Reshaping a minibinder against a STAS domain protein

The target is a STAS domain-containing protein from Hymenobacter.

Target sequence: MSATLNSVGTSRPAISALTPIDLDTVDAIQAIRTLAQQPEHARSNFLVDCSQLKCLRSLGVSYVVSQLLLLHQSGSGVWLCNVSPVLKRCLKLLRLDSLFRSV

Starting binder sequence: SEFKEFIKKYSKSIDKLIEEYEENIEENEKELEKAKSEEDKYIYKVAIGLSKYLVKGLKKMKNAGENEEEYLEIDPKDFPFFKSLVKVLEKKQ

Predicted complex (target, then binder):
């Protein structure tokens, strides 16, 4: 289902410019602080790989969604890859799917 | 206080967001009753639970900012998250 993707702005960063984050090993606050210590990163774009996230099973969708929102609130772009159908539908039902870009 | 000023400034946006999630709960409860697969049932239950959590948090935060209780030094852990949610979603309008 491709209904979540529209004609967005043309200023999309290349995949190589995304900062990968593993939510099973770091939380959003820690990731934001780490990037803030790098003066060359005035704006960041995080890539969250949603495949096999243990925290999705153990802490639930609400934990994962809250982490994504914190990353977005920091002014960072948030890009998701390998989003399961379950997570994608949850984001859509919560009306949060437009805040995050899929790759 | 900055917290009270935030609540005053975003009061209408908070109310609108609460209303939208309350409508979302009602819609998802109807869809849950019609759901035929276990996957669909799980998805609607998760969405309902999350939306209820968001409504509770938004209402608690708004009430704290409008009442004369002292929450400034002991902000509940979830208020910074709900402030962020309001700011992010208010920009979408």
């Amino acid at each position: 289902m491709s209904a979540t993707l529209n004609s967005v702005g043309t200023s999309r960063p290349a995949i190589s410019a995304l900062t990968p984050i593993d939510l099973d090993t770091v939380d959003a606050i820690q990731a934001i602080r780490t990037l803030a210590q790098q003066p060359e990163h005035a704006r960041s774009n995080f890539l969250v790989d949603c495949s096999q996230l243990k925290c999705l099973r153990s802490l639930g969708v609400s934990y994962v969604v809250s982490q994504l929102l914190l990353l977005h609130q920091s002014g960072s772009g948030v890009w998701l890859c390998n989003v399961s159908p379950v997570l994608k539908r949850c984001l859509k039902l919560l009306r949060l799917d437009s805040l995050f870009r899929s790759v | 206080s900055e917290f009270k000023e935030f609540i005053k400034k975003y009061s209408k946006s908070i109310d609108k967001l609460i209303e939208e999630y309350e409508e979302n709960i009602e819609e998802n409860e109807k869809e849950l009753e019609k759901a035929k697969s276990e996957e669909d049932k799980y998805i609607y239950k998760v969405a309902i639970g999350l939306s209820k959590y968001l409504v509770k948090g938004l209402k608690k935060m708004k009430n704290a900012g409008e009442n004369e209780e002292e929450y400034l030094e002991i902000d509940p852990k979830d208020f910074p998250f709900f402030k962020s949610l309001v700011k992010v979603l208010e920009k979408k309008q």

Every structure and every change in binding described here is a computer prediction, and none has been observed in an experiment.

Round 1 puts phenylalanine in place of Leu85, in the binder's third helix, and the ranking is about the same. The leucine rests against the target's Leu69, while the ring reaches the target's Leu96, which the binder's Leu89 stops touching. This looks like an even trade of hydrophobic contacts. The starting design remains the template, the best design so far and the one each round builds on.

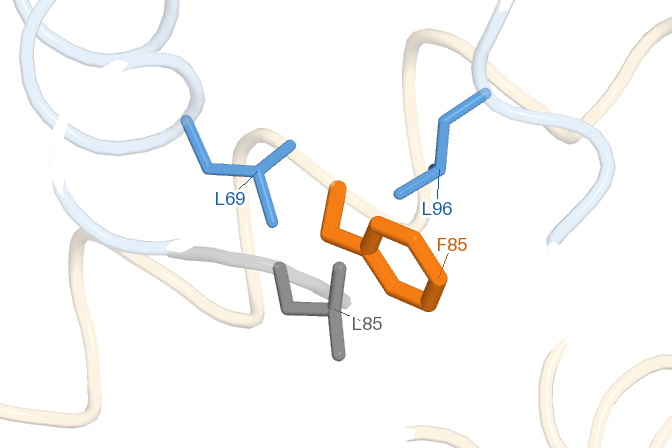
Phenylalanine in place of Leu85 near the target's Leu69 and Leu96, with the old side chain in gray, the new one in orange and target residues in blue. Only one of the repeated predictions is pictured each time, with dashes for its possible hydrogen bonds; the description keeps to bonds found in a majority of the models.

Round 2 tries leucine in place of Glu27 and glutamate in place of Leu85. The variant ranks lower and is dropped. In the template, Glu27 of the first helix only grazes the target's Arg95, and Leu85 meets the target's Leu69. The variant cannot be placed reliably, so its contacts are unknown. A charge among the target's leucines is a plausible cost, though either change could be responsible.

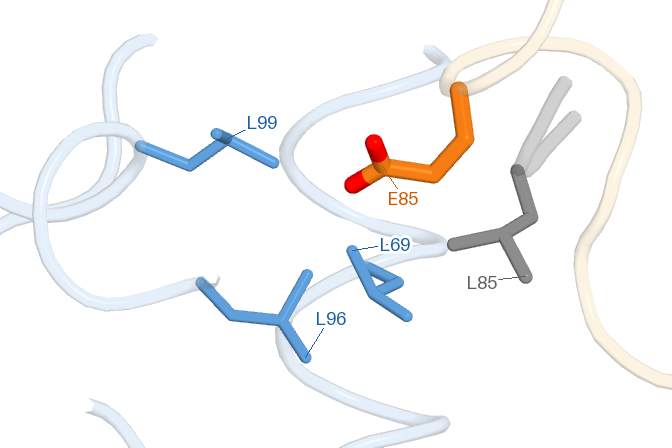
Glutamate in place of Leu85, with the variant overlaid on the earlier pose beside the target's Leu69, Leu96 and Leu99.

With aspartate in place of Glu39 and leucine in place of Phe81, round 3 ranks level with the template, which stays. Glu39, in the second helix, lies against the target's Val86, but the shorter aspartate finds no lasting partner. In the third helix, Phe81 covers the target's Ser66 and Leu69, whereas leucine just brushes Leu69 and Gln73. The thinner contacts do not explain the unchanged rank, but they suggest that neither original side chain is essential here.

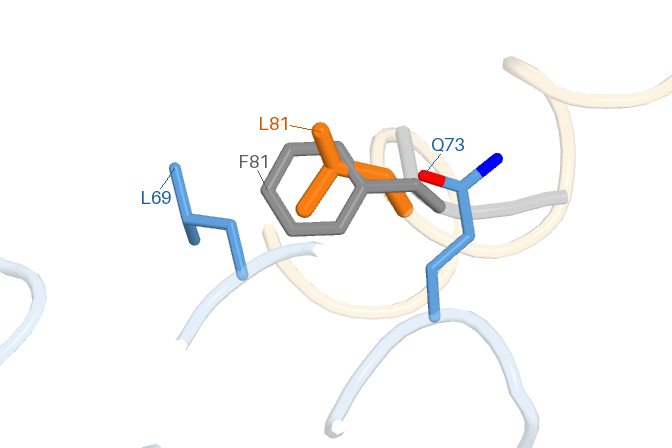
Leucine in place of Phe81 near the target's Leu69 and Gln73, with the old binder overlaid on the new pose.

Round 4 brings tryptophan in place of Ala47 and proline in place of Leu50, and it ranks far lower. Both positions are on the second helix, where Ala47 touches the target's Leu93 and Leu50 sits against its Val61, Ser62 and Leu94. No trustworthy pose emerges. Tryptophan may be too large for the space, and proline, lacking a backbone amide hydrogen, tends to disrupt a helix. Neither is kept.

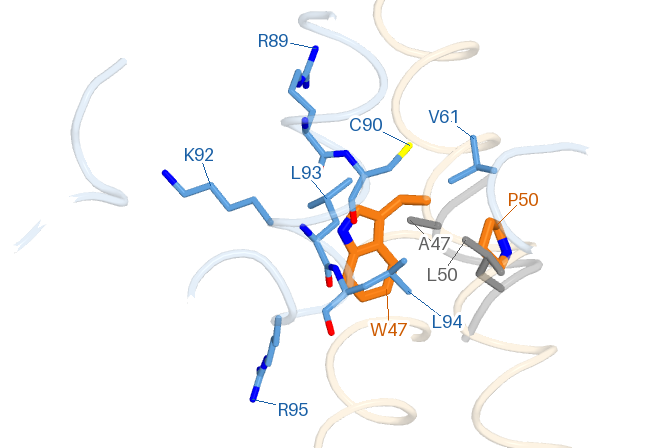
Tryptophan in place of Ala47 and proline in place of Leu50, overlaid on the earlier pose near target residues including Val61, Cys90, Leu93 and Leu94.

Tryptophan in place of Phe81, in round 5, leaves the ranking essentially unmoved. The larger ring keeps the target's Leu69 but gives up Ser66. The binder's Pro80 picks up the target's Leu70, while its Leu89 loses Leu96 and its Lys92 loses a hydrogen bond to the backbone of Arg95. There seems to be room for bulk here but no net reward, and the template is unchanged.

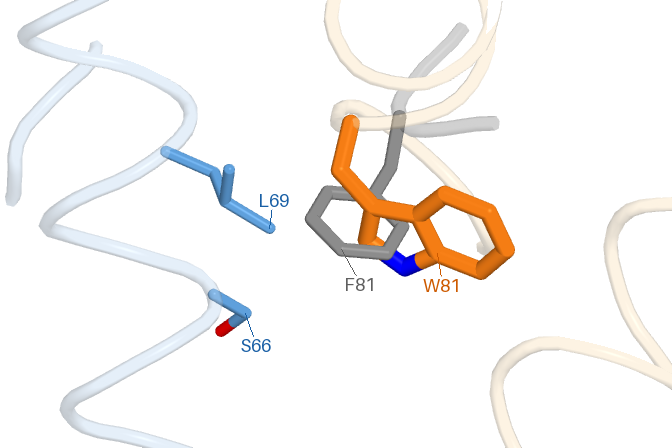
Tryptophan in place of Phe81 beside the target's Ser66 and Leu69.

Round 6 combines glycine in place of Val88 with glutamine in place of Lys92, and again ranks about the same. Valine touches the target's His72 and Leu99, while glycine hardly reaches Leu99. Glutamine preserves the lysine's hydrogen bond to the target's Ser98, but not its contacts with Arg95 and Leu99. Gains along the binder's second helix, including a salt bridge from Glu39 to the target's Arg89, may offset these losses in the third. The pair is not carried forward.

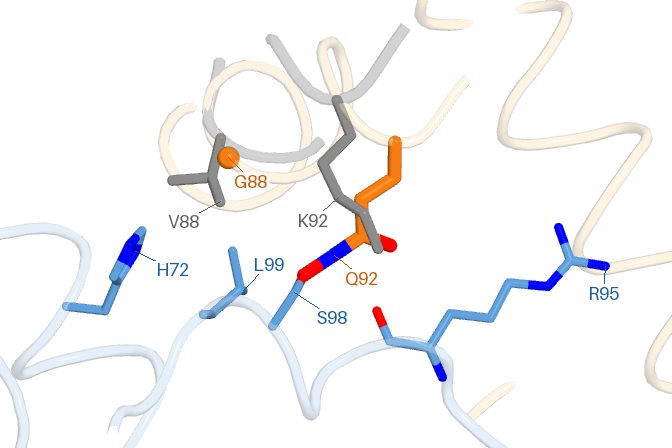
Glycine in place of Val88 and glutamine in place of Lys92 near the target's His72, Arg95, Ser98 and Leu99, with the old binder overlaid on the new pose.

In round 7, valine in place of Ile43 ranks higher. Isoleucine lies against the target's Val86 and Arg89, and valine, one carbon smaller, lies against Arg89 and Cys90. The binder's Glu39 also forms the salt bridge with Arg89, although its Phe81 and Leu89 each give up a contact. The smaller side chain may let the second helix settle more comfortably against the target. This design becomes the template.

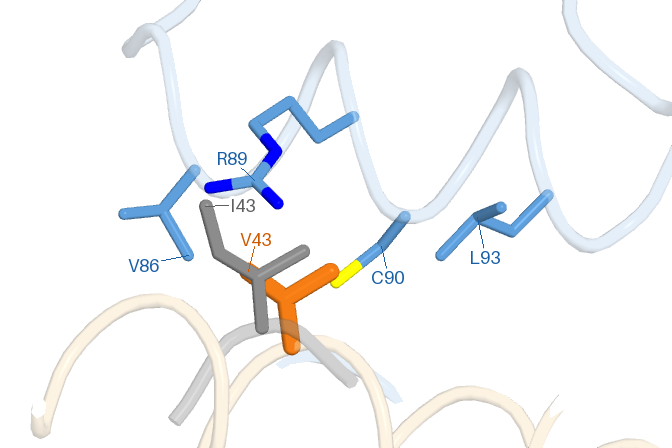
Valine in place of Ile43 among the target's Val86, Arg89, Cys90 and Leu93.

Next door, round 8 tests phenylalanine in place of Tyr42, which ranks lower. In the current template the tyrosine touches the target's Val61 and Val86, and without its hydroxyl the ring holds only Val86. The binder's Val43 loses Cys90, and its Leu50 shifts from Val65 to Val61. Despite new contacts from the third helix, the second seems less well seated in this setting, and the template keeps its tyrosine.

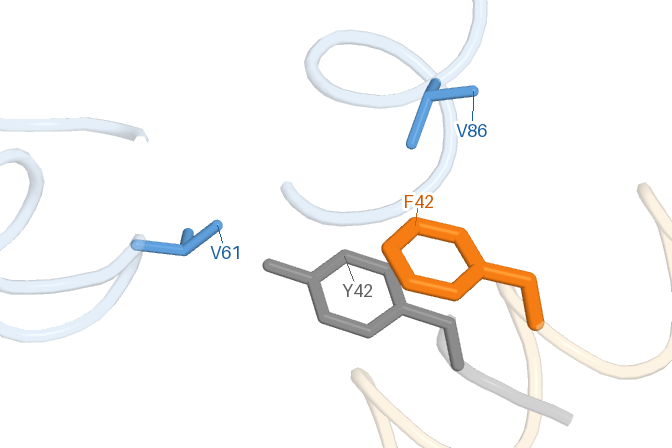
Phenylalanine in place of Tyr42 near the target's Val61 and Val86.

Round 9 makes three changes along the second helix: phenylalanine in place of Tyr42, glycine in place of Val46 and phenylalanine in place of Leu54. Together they rank higher. Phe42 now nestles among the target's Leu56, Arg57, Val61 and Val86. Val46 had touched the target's Val61 and Cys90, and glycine scarcely reaches Val61. Phe54 skims the target's Leu69 and Leu96, where leucine had no steady partner.

Since Phe42 alone ranks lower, the gain depends on its companions. One reading is that removing the valine, a helical turn away, lets the ring move deeper, though Phe54 may contribute too. All three enter the template.

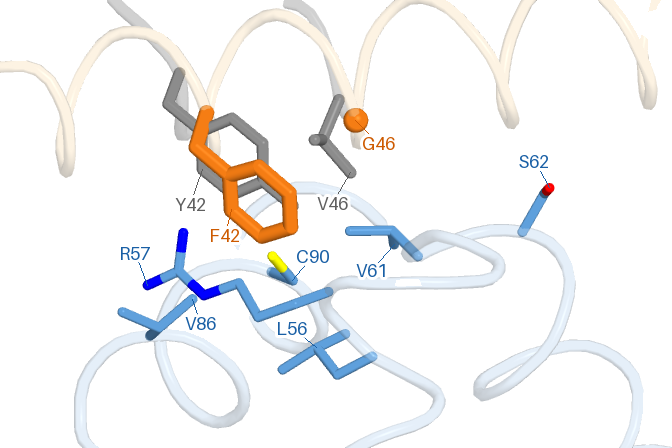
Phenylalanine in place of Tyr42 and glycine in place of Val46, with the target's Leu56, Arg57, Val61, Ser62, Val86 and Cys90.

Leucine in place of Pro80 ranks lower in round 10. Neither residue makes lasting contact with the target, so the interface offers no explanation. Proline may help set the local shape of the binder's third helix, and it stays.

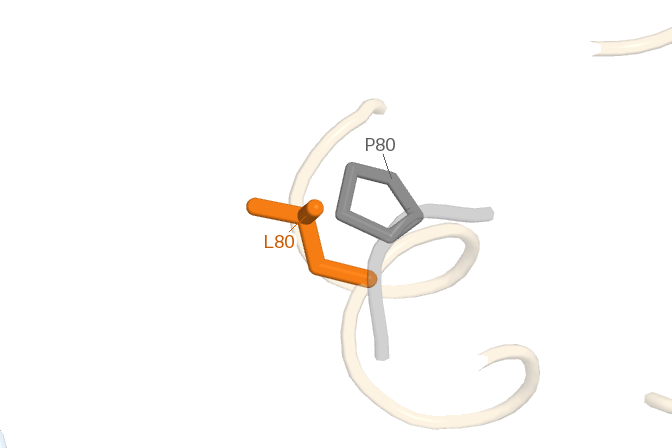
Leucine in place of Pro80, with no target residue near enough to be drawn.

Round 11 introduces phenylalanine in place of Tyr21, tryptophan in place of Phe42 and aspartate in place of Ala47. This design ranks far lower and is discarded. With no dependable pose, only the old contacts offer clues. Tyr21, in the first helix, hydrogen bonds to the backbone of the target's Leu94, which a phenylalanine side chain cannot do. Tryptophan may overfill the space around Phe42, and aspartate would bring a charge against the target's Leu93 and Leu94. Any of these could account for the fall.

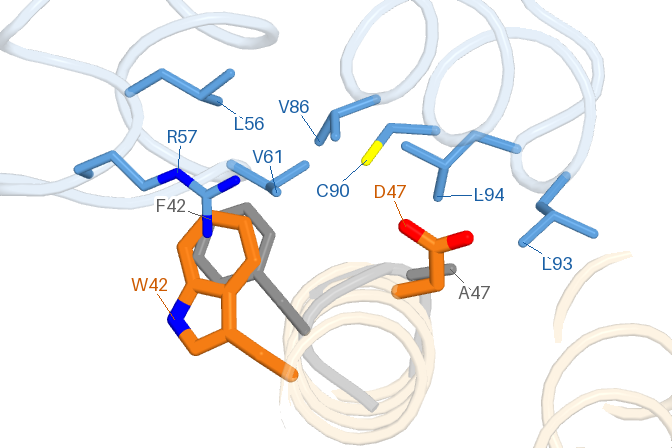
Tryptophan in place of Phe42 and aspartate in place of Ala47, overlaid on the earlier pose near target residues including Leu56, Val61, Leu93 and Leu94.

For round 12 the only change is valine in place of Ala47, and it ranks far higher. Alanine touches the target's Leu93 and Leu94, and valine keeps both while adding Cys90. Its extra methyl groups probably fill a small hydrophobic gap. That would also fit the poor showing of the designs carrying bulky tryptophan or charged aspartate here, although those had other changes. Val47 joins the template.

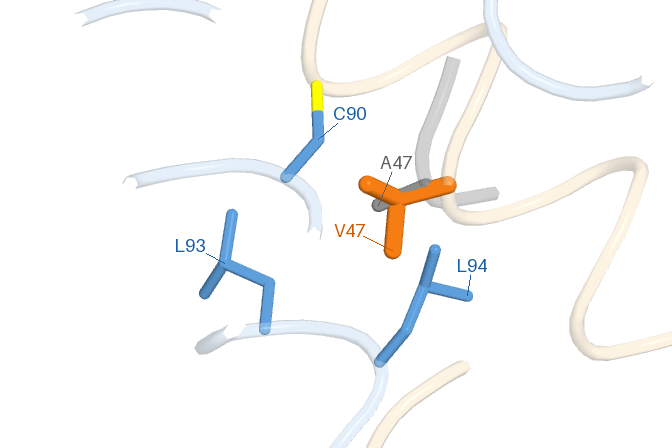
Valine in place of Ala47 against the target's Cys90, Leu93 and Leu94.

Round 13 uses methionine in place of both Phe54 and Phe81, and the design ranks lower. By now Phe54 rests against the target's Leu69 and Leu96, which methionine only brushes. Phe81 spans the target's Ser66, Leu69 and Leu70, and methionine retains just Leu69. Flexible chains seem to cover this surface less well than rings, but an earlier design tolerates leucine at 81, so the cost cannot be pinned there. Both phenylalanines remain.

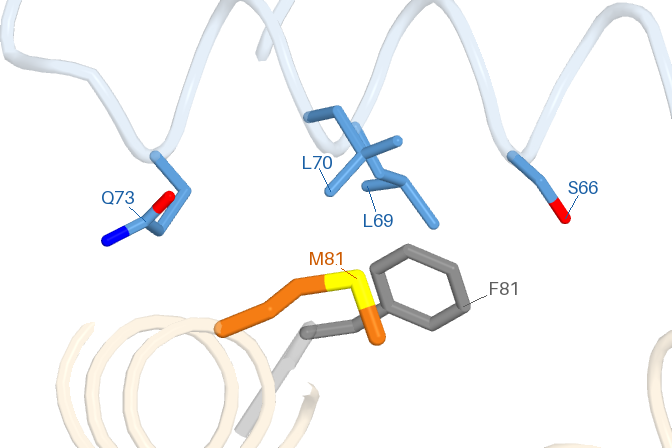
Methionine in place of Phe81 near the target's Ser66, Leu69, Leu70 and Gln73.

Round 14 has leucine in place of Phe42, lysine in place of Tyr44 and leucine in place of Gly46. It ranks far lower, and none is kept. Of the ring's partners on the target, Leu56, Arg57, Gly60, Val61 and Val86, leucine at 42 holds only Val86. Tyr44 hydrogen bonds to the target's Arg89 and leans on Leu93, whereas lysine sets a positive charge beside that positive arginine. Leu46 does reach the target's Val61 and Cys90, but the binder's Val47 loses Leu94. Lost packing and charge repulsion are both likely costs.

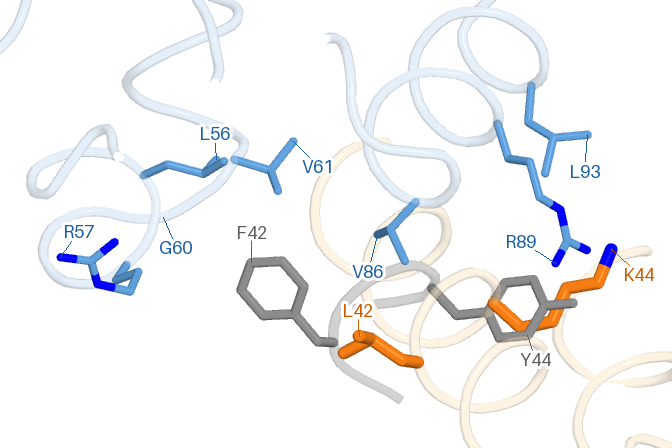
Leucine in place of Phe42 and lysine in place of Tyr44, near target residues including Leu56, Arg57, Val61, Val86, Arg89 and Leu93.

Tyrosine in place of Phe81 makes no real difference to the ranking in round 15. Either ring covers the target's Ser66, Leu69 and Leu70, and the added hydroxyl finds no hydrogen bond with the target. The template keeps phenylalanine.

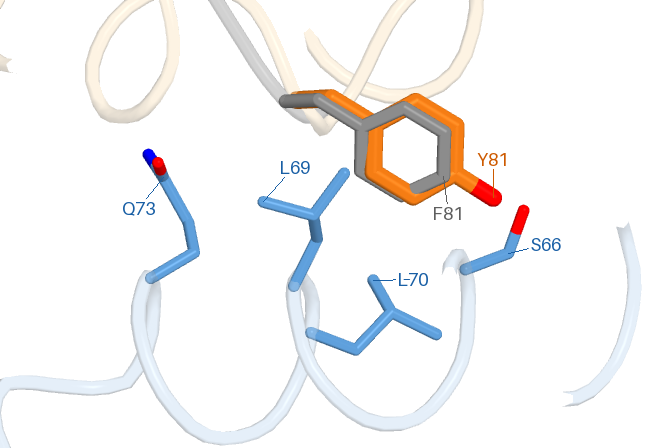
Tyrosine in place of Phe81 beside the target's Ser66, Leu69, Leu70 and Gln73.

Round 16 pairs phenylalanine in place of Leu50 with glycine in place of Ser84, and the result ranks higher. Phe50 keeps the leucine's contacts with the target's Ser62, Val65 and Leu94, extends to Leu69 and adds a backbone hydrogen bond to Ser62. Glycine gives up the serine's hydrogen bonds to the target's His72 and Gln73, but the backbone of the binder's Phe81 now bonds to Gln73. The binder's Leu85 gains Leu69, while its Phe54 loses Leu69 and Leu96. The ring may fill the hydrophobic surface better, or glycine may let the third helix come closer. Both changes are kept.

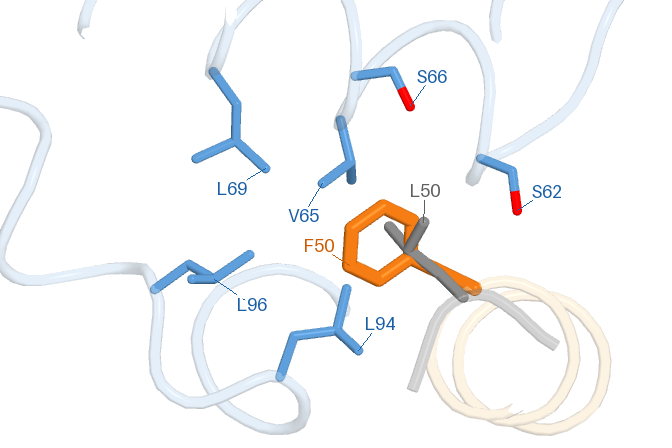
Phenylalanine in place of Leu50 among the target's Ser62, Val65, Ser66, Leu69, Leu94 and Leu96.

That design is the best overall, carrying Phe42, Val43, Gly46, Val47, Phe50, Phe54 and Gly84. It ranks far higher than the starting binder, and its interface is predicted with confidence.

Final binder sequence: SEFKEFIKKYSKSIDKLIEEYEENIEENEKELEKAKSEEDKFVYKGVIGFSKYFVKGLKKMKNAGENEEEYLEIDPKDFPFFKGLVKVLEKKQ

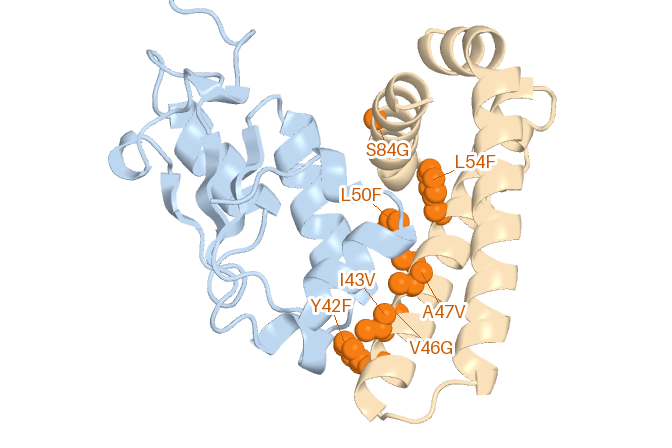
The whole final complex, with the target in pale blue, the binder in pale orange and the side chains that differ from the start as orange spheres.

Against this target, the predictions favor a second helix whose hydrophobic side chains are closely matched in size to the surface. Valines at binder positions 43 and 47, around the target's Cys90, have the clearest support, since each helps as a lone change. Phenylalanine at 42 suits the patch formed by the target's Leu56, Arg57, Val61 and Val86, but is favored only alongside Gly46 and Phe54. Phenylalanine at 50, tested together with Gly84, bridges the target's Val65, Leu69 and Leu94.

Around that core, the best design keeps Glu39 and Asp40 paired with the target's Arg89, and Tyr21 and Asn24 hydrogen bonded to the target's backbone at Leu94 and Leu93. The binder's third helix is more forgiving, accepting several rings at 81 and leucine or phenylalanine at 85. The predictions disfavor replacing Pro80 with leucine. On the weaker evidence of combined changes, they also argue against charges at 47 or 85, lysine facing the target's Arg89, tryptophan at 42 or 47, leucine at 42 and proline at 50.